Changes to a minibinder against Cytobacillus shikimate kinase

The binder covered a mostly helical surface of shikimate kinase from Cytobacillus, where exposed hydrophobic side chains lay among charged ones. Every structure and every effect on binding described here was computed, and none was measured.

Target sequence: MEDKSIVLIGFMGVGKTSIGTELAKKLHWGLIDTDERIEQQFGMSTSKIFLDHGEEVFRKAESELIEQLSAEEKQILSLGGGAFLNSKNREICLQNSTVVLIELSWENWLDRYPLIKDTRPKLNGLSTDEMYHLYKERQAHYQPYHLKINVDGKTAEEAAELIVSGIG

Starting binder, 86 residues: SYSPEEVDRFMEEESAKNPELKEFFKKLRKLLYNGAKERGKTDEEAEAQLRETVDAGIDKFRNGISVKEFQEYLAQYALDTLGLMN

Predicted structure:
């Protein structure tokens, strides 16, 4: 297996950072959550960065971090929301890293919804139909990739094992 | 949920009572309008997003969450709307 970095992408609630943590343990690699790192750089939450400094400032910091970290070896990057929609970020990740999509089926995502909604205010007011449309819309955000793993019924450790096996 | 007119009145009334909320609503509007523009949305769609965002928190605010908690809830709602979370 190559030592080039691994980038984890996927919709909210699929467990990117938890899976990344288990993967980092298995490989003895570092893990960086990009939103968390940017928060550390600014000394404030992502929402406050957006409110005080604007989306452009946040996205510039995000792109600079992704460019720097994707080029490093033995790193796992758990990307924040919207990062992979940016074509430059996407191209850099695909060129420098192994991009892994973490997939959770609609049925299994819906089973997790009661836990997800408490940290995702947008979800609290949605009907099941509205949630389904959001889920479907957001799936288009996560392409292309090198490897896709389905995590239905899997623990974070089992998902990390699938990634190790899939990369090879 | 509240009508568009009720949400507008809520923002106006709370802004008048609390300068911190006045500044917050101004920042929230700017964030959502700029985000909508980047995504090819109209000003009308941005205003609808603002009203939806504020509407999501009115009952929580009236039921006693702090001003800080209210702001954090709405800010996260706006990020979710713009697709800016994982």
């Amino acid at each position: 297996m190559e030592d080039k970095s691994i980038v984890l992408i996927g919709f909210m609630g699929v467990g990117k950072t938890s899976i990344g943590t288990e993967l980092a343990k298995k490989l003895h690699w570092g893990l960086i959550d990009t939103d968390e790192r940017i928060e550390q750089q600014f000394g404030m939450s992502t929402s406050k960065i957006f409110l005080d400094h604007g989306e452009e400032v946040f996205r510039k910091a995000e792109s600079e971090l992704i460019e720097q970290l994707s080029a490093e070896e033995k790193q796992i990057l758990s990307l924040g929301g919207g990062a992979f929609l940016n074509s430059k970020n996407r191209e850099i990740c695909l060129q420098n890293s192994t991009v892994v999509l973490i997939e959770l089926s609609w049925e299994n995502w819906l089973d997790r919804y009661p836990l997800i909604k408490d940290t995702r205010p947008k979800l609290n007011g949605l009907s099941t139909d509205e949630m389904y449309h959001l889920y479907k819309e957001r799936q288009a955000h996560y392409q292309p990739y090198h490897l896709k793993i389905n995590v239905d019924g899997k623990t974070a450790e089992e998902a990390a094992e699938l990634i190790v096996s899939g990369i090879g | 949920s509240y009508s568009p007119e009720e949400v507008d009145r809520f923002m106006e009334e709370e802004s008048a009572k609390n300068p911190e909320l006045k500044e917050f609503f101004k920042k929230l509007r700017k964030l959502l309008y700029n985000g909508a523009k980047e995504r090819g949305k109209t000003d009308e769609e941005a205003e609808a997003q603002l009203r939806e965002t504020v509407d999501a928190g009115i009952d929580k605010f009236r039921n006693g969450i702090s001003v800080k908690e209210f702001q954090e809830y709405l800010a996260q709602y706006a990020l979710d709307t713009l697709g800016l979370m994982n």

Binder helix 2 laid F24 against target L51 and L31 against target F50, while K27 and R39 formed salt bridges with target D52 and E55. From helix 3, E52 paired with target K122. Helix 4 ran from target S47, F50 and L51 to target P121 and K122. Below, residues belong to the binder unless marked as the target's. The reference is the best design so far, on which each variant was built.

Scoring of T81E, L84D and N86D against the target placed the variant about level with the reference, which was kept. At the end of helix 4, E81 gained a salt bridge to target K122 and a backbone hydrogen bond to target R138. D84 gave up the leucine's packing on target F50 and E55, and terminal residue 86 remained peripheral. The pose shifted, and K27 and R39 lost their salt bridges, so gains and losses may have cancelled.

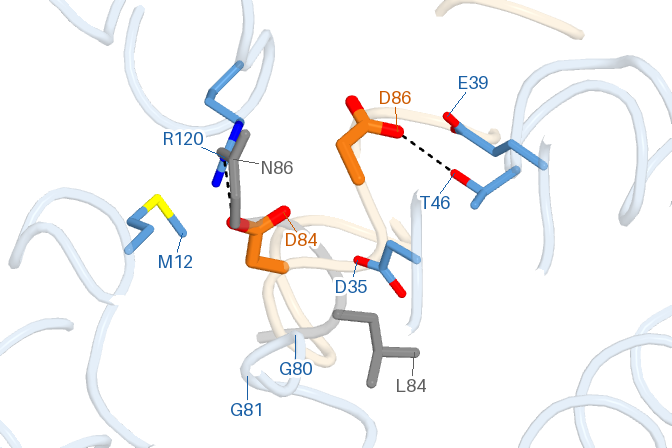
L84D and N86D near target M12, D35 and R120, with the old binder laid onto the new pose, old side chains gray, new ones orange and target residues blue. Each close-up shows one of several predicted models, with close polar atoms joined by dashes; the description keeps to bonds found in a majority of the models.

Carrying F24Y, K27S and L28I in helix 2, the binder was predicted to bind far more weakly than the reference. No reliable pose emerged. Serine could not replace the lysine's salt bridge to target D52, but the other two changes both faced target L51 and may have contributed.

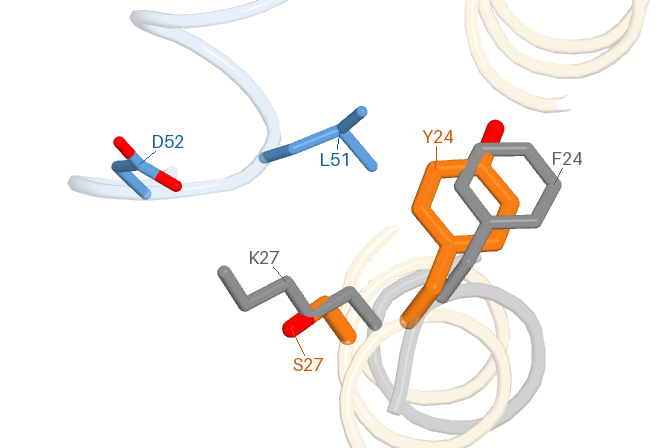
F24Y and K27S beside target L51 and D52.

With L79P, D80K and M85I, predicted affinity fell sharply, and the complex could not be modelled with confidence. L79 had rested on target S47 and F50, D80 had hydrogen-bonded to the backbone of target K122, and M85 had only grazed the target. Proline could have disrupted helix 4, and the new lysine brought positive charge to an already basic site.

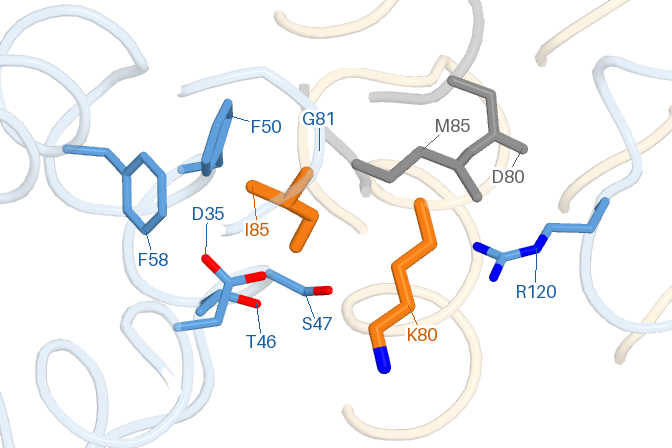
D80K and M85I with target residues including F50, G81 and R120.

Scoring put L79P with N86V far below the reference, again without a dependable pose. N86 had only brushed target M12, G81 and their neighbours. The likelier cause was therefore proline, which lacks the backbone NH a helix needs, although it was never tried alone.

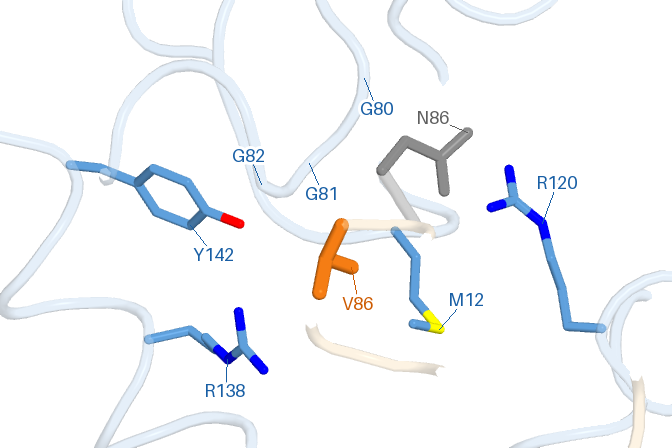
N86V near target M12, G81, R120 and R138.

Carrying E52L, the binder was probably weaker than the reference. Leucine in helix 3 made no lasting target contact in place of the salt bridge to target K122. The R39 salt bridge and D80 hydrogen bond also disappeared, and a new hydrogen bond from E72 to target S47 evidently did not compensate.

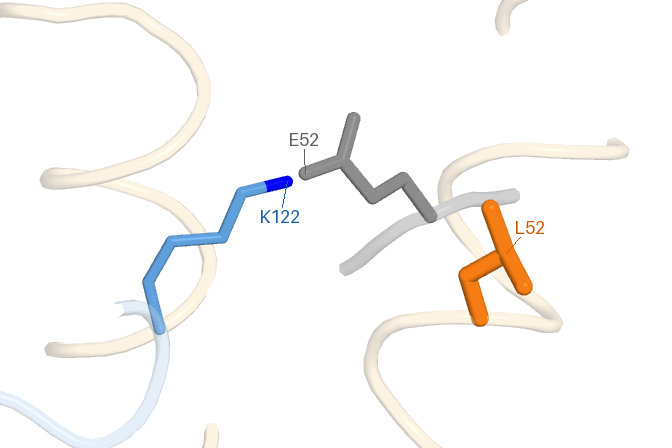
E52L beside target K122.

With K27L alone, affinity was expected to drop steeply. The model no longer settled on a credible pose. Leucine might have suited the neighbouring target L51, but it could not pair with target D52, which suggested that the charge on this helix 2 residue helped position the binder.

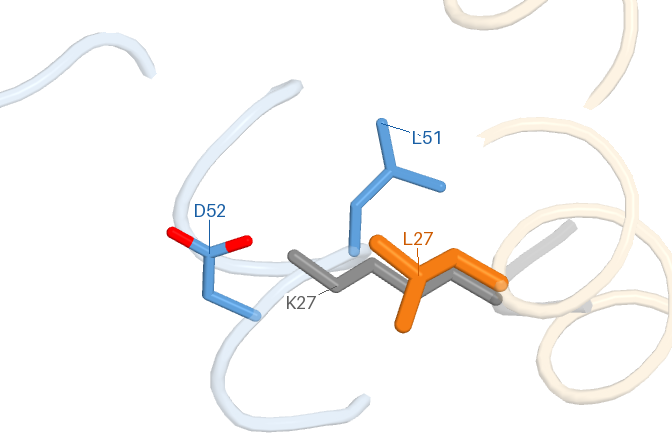
K27L beside target L51 and D52.

Scoring of L28N with D80E placed the variant far below the reference, and its pose was unresolved. Asparagine put a polar group where leucine had lightly touched target L51. Glutamate kept the charge at position 80 but lengthened its reach toward the backbone of target K122. Either change could have been responsible.

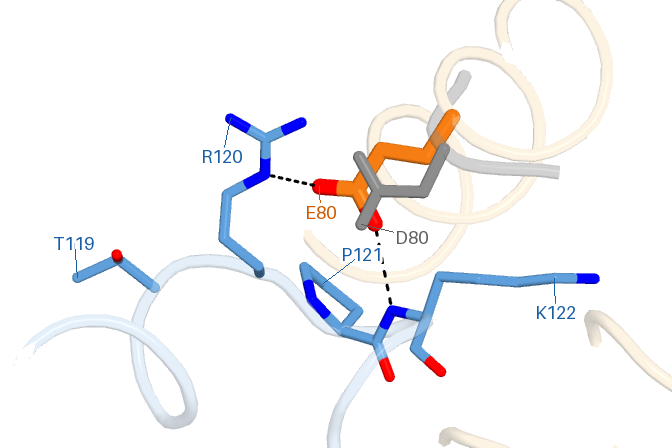
D80E beside target T119, R120, P121 and K122.

Carrying Q71M, the binder was predicted to bind more strongly, and it became the reference. Neither side chain at this helix 4 position made sustained contact with the target, so the contacts did not explain the gain.

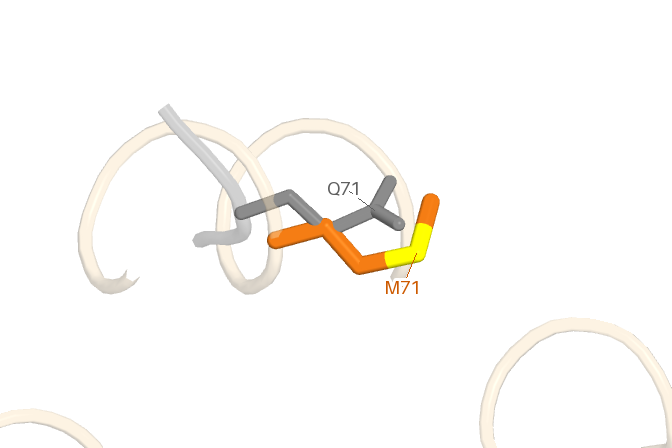
Q71M, with no target residue near enough to be drawn.

With Y73M, predicted affinity decreased greatly. In the reference, this helix 4 tyrosine lay against target P121 and hydrogen-bonded to target N124. Methionine kept only the proline contact, and D80 lost its contacts with target R120 and the backbone of target K122. Aromatic rings stack well on proline, and a flexible chain may have held the helix less precisely.

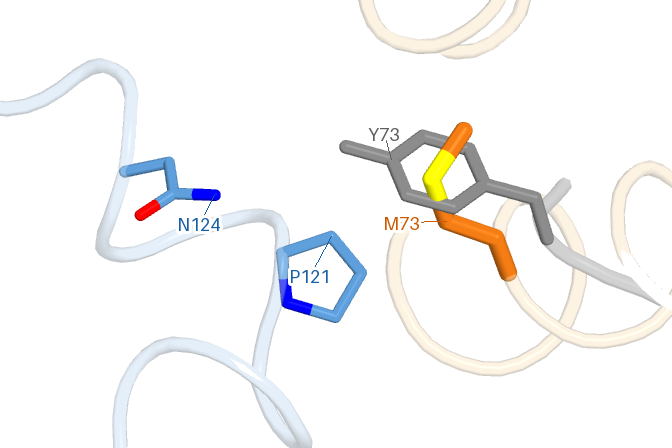
Y73M beside target P121 and N124.

Scoring placed F24Y with L79K above the reference, and both were carried forward. Y24 still lay on target L51, now joined by K27 and L28. In helix 4, K79 covered target T46, S47 and F50 as leucine had, presumably with its hydrocarbon stem, and A75 settled against target S47. The added packing may have outweighed the loss of the D80 hydrogen bond, though neither change could be credited alone.

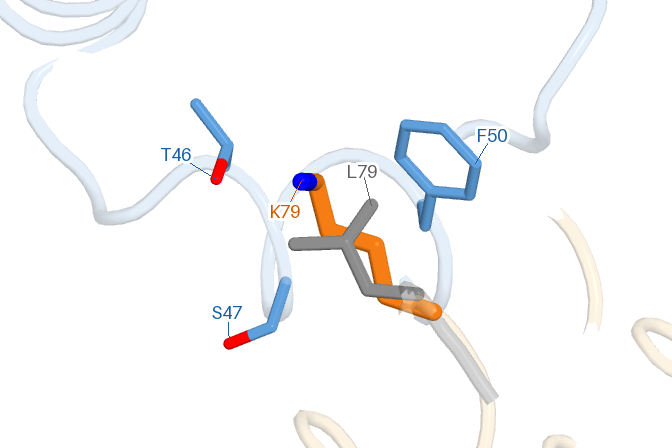
L79K against target T46, S47 and F50.

Carrying Q49F, E52Q and Y73A, the binder was probably much weaker than the reference. In helix 3, F49 lost the glutamine's faint contact with target K122, and neutral Q52 gave up the salt bridge to it. A73 hardly reached target P121. Two positions already shown to be sensitive had changed together, and new polar contacts from K79 and T81 apparently could not offset that.

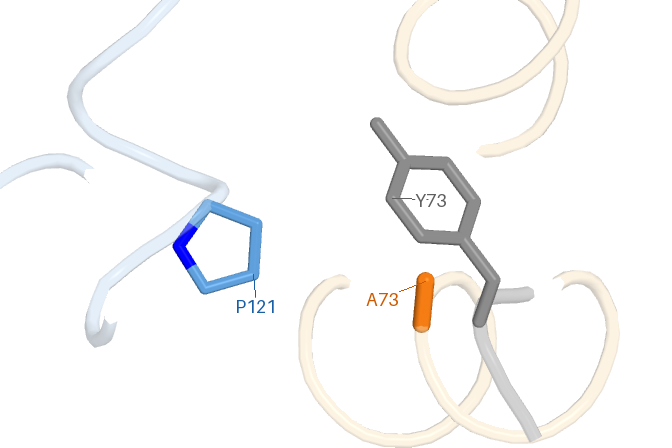
Y73A beside target P121.

With E38L, E52Y and Y77F, computed affinity fell a long way. L38 in helix 2 gained packing on target E56, and F77 in helix 4 kept the tyrosine's contacts with target P121 and K122. Y52, however, only skimmed target K122, and D80 lost its packing on target R120 and K122. The missing salt bridge at position 52 was a plausible cause, though not isolated here.

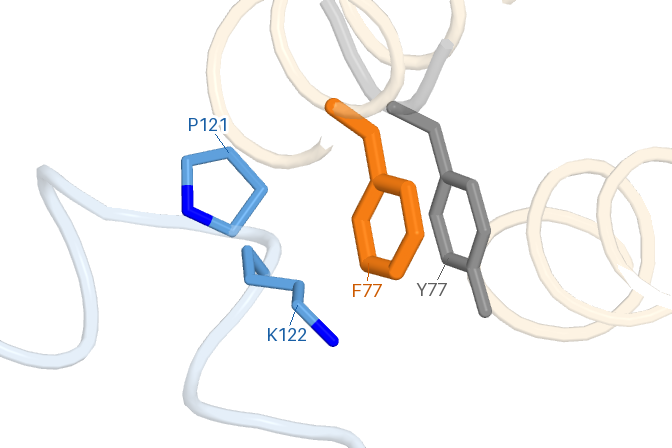
Y77F against target P121 and K122.

Scoring put Y24F, D43E and G83E above the reference, and this variant replaced it. The restored F24 still lay on target L51, and position 43 in helix 3 stayed clear of the target. Near the end of helix 4, E83 kept the glycine's backbone hydrogen bond to target R138 and added a salt bridge to target R59. D80 regained its hydrogen bond, and L84 reached target M12. The new charge pair offered the most direct explanation, but G83E was not tested separately.

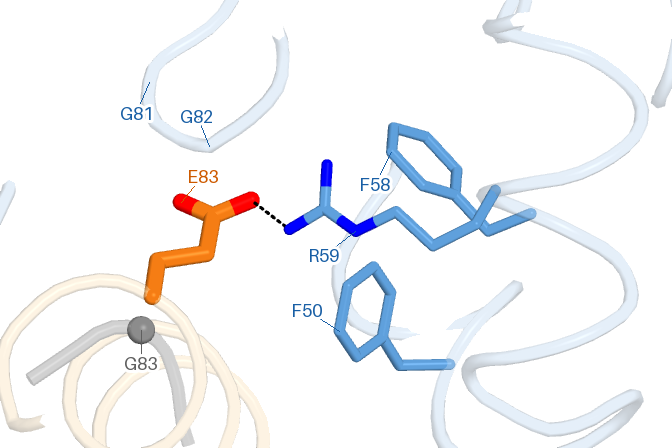
G83E near target F50, F58 and R59.

Carrying L28V, the binder was predicted to be little different from the reference, which stood. Valine still lay against target L51, so a smaller hydrophobic side chain seemed sufficient at this spot on helix 2.

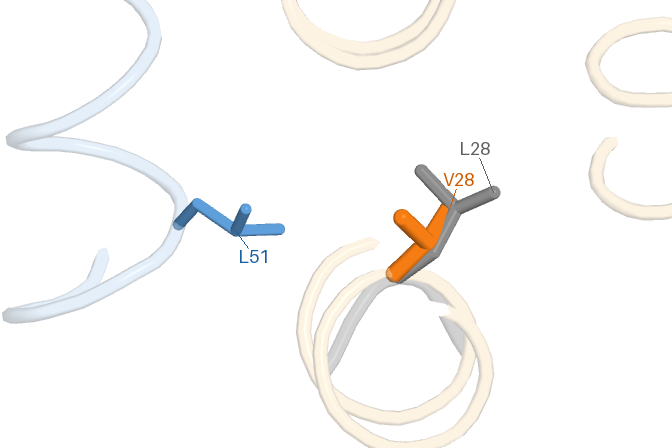
L28V beside target L51.

With E38A, predicted affinity stayed about the same, and the change was not kept. Neither residue made a persistent target contact from helix 2. Elsewhere, D80 and E83 formed salt bridges with target R120, but the positive K79 also drew close to that arginine, perhaps cancelling the benefit.

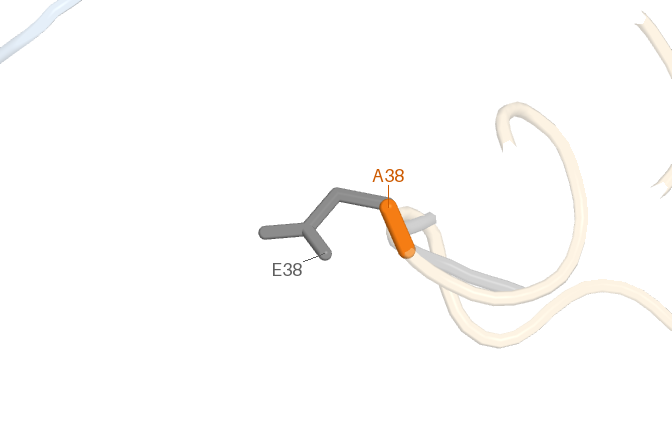
E38A, with no target residue near enough to be drawn.

Scoring left D59E, Y73F and M85N roughly level with the reference, which was retained. Position 59 in helix 3 stayed off the target, while N85 in the tail lost the methionine's packing on target K122 and only grazed target R138. F73 kept the contact with target P121, suggesting that the ring mattered more than the hydroxyl.

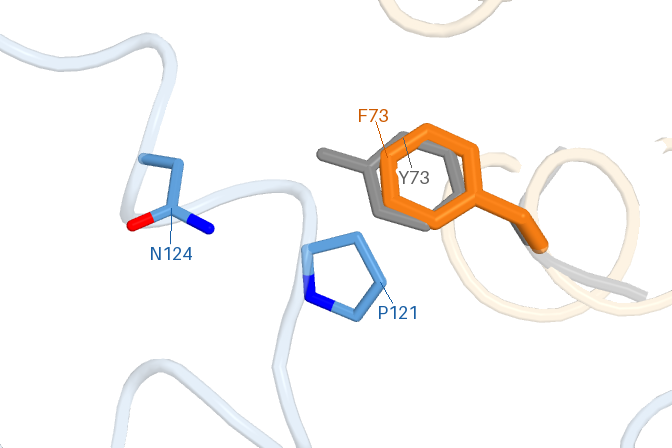
Y73F beside target P121 and N124.

The best design overall carried D43E, Q71M, L79K and G83E. It was predicted to bind far better than the start, with a confidently modelled interface.

Final binder: SYSPEEVDRFMEEESAKNPELKEFFKKLRKLLYNGAKERGKTEEEAEAQLRETVDAGIDKFRNGISVKEFMEYLAQYAKDTLELMN

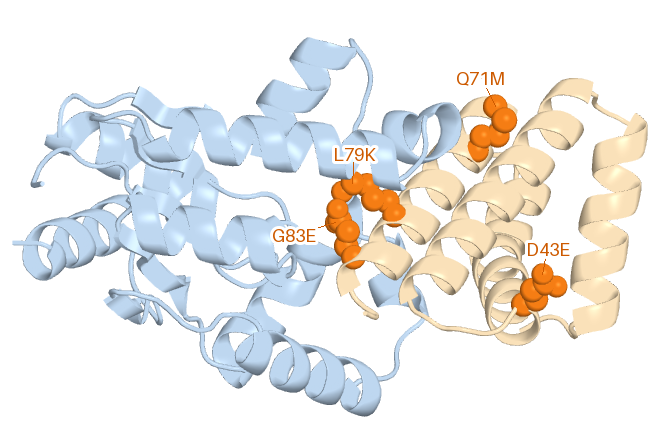
The final complex, with the target pale blue, the binder pale orange and side chains that differ from the start as orange spheres.

Taken together, the predictions favored hydrophobic cover for target F50 and L51 from binder helices 2 and 4. Either F or Y served at position 24, L or V at 28, and L or K at 79. Target P121 was best met by an aromatic ring at 73, alongside Y77. Around these patches, the favored designs paired K27 with target D52, R39 with target E55, E52 with target K122 and E83 with target R59, and kept D80 beside target R120 and K122. Methionine was preferred to glutamine at 71 for reasons that remained unclear. The predictions argued against removing the charge at 27 or 52 or the ring at 73. Proline at 79 and replacements for D80 also looked best avoided, though they were only tried alongside other changes.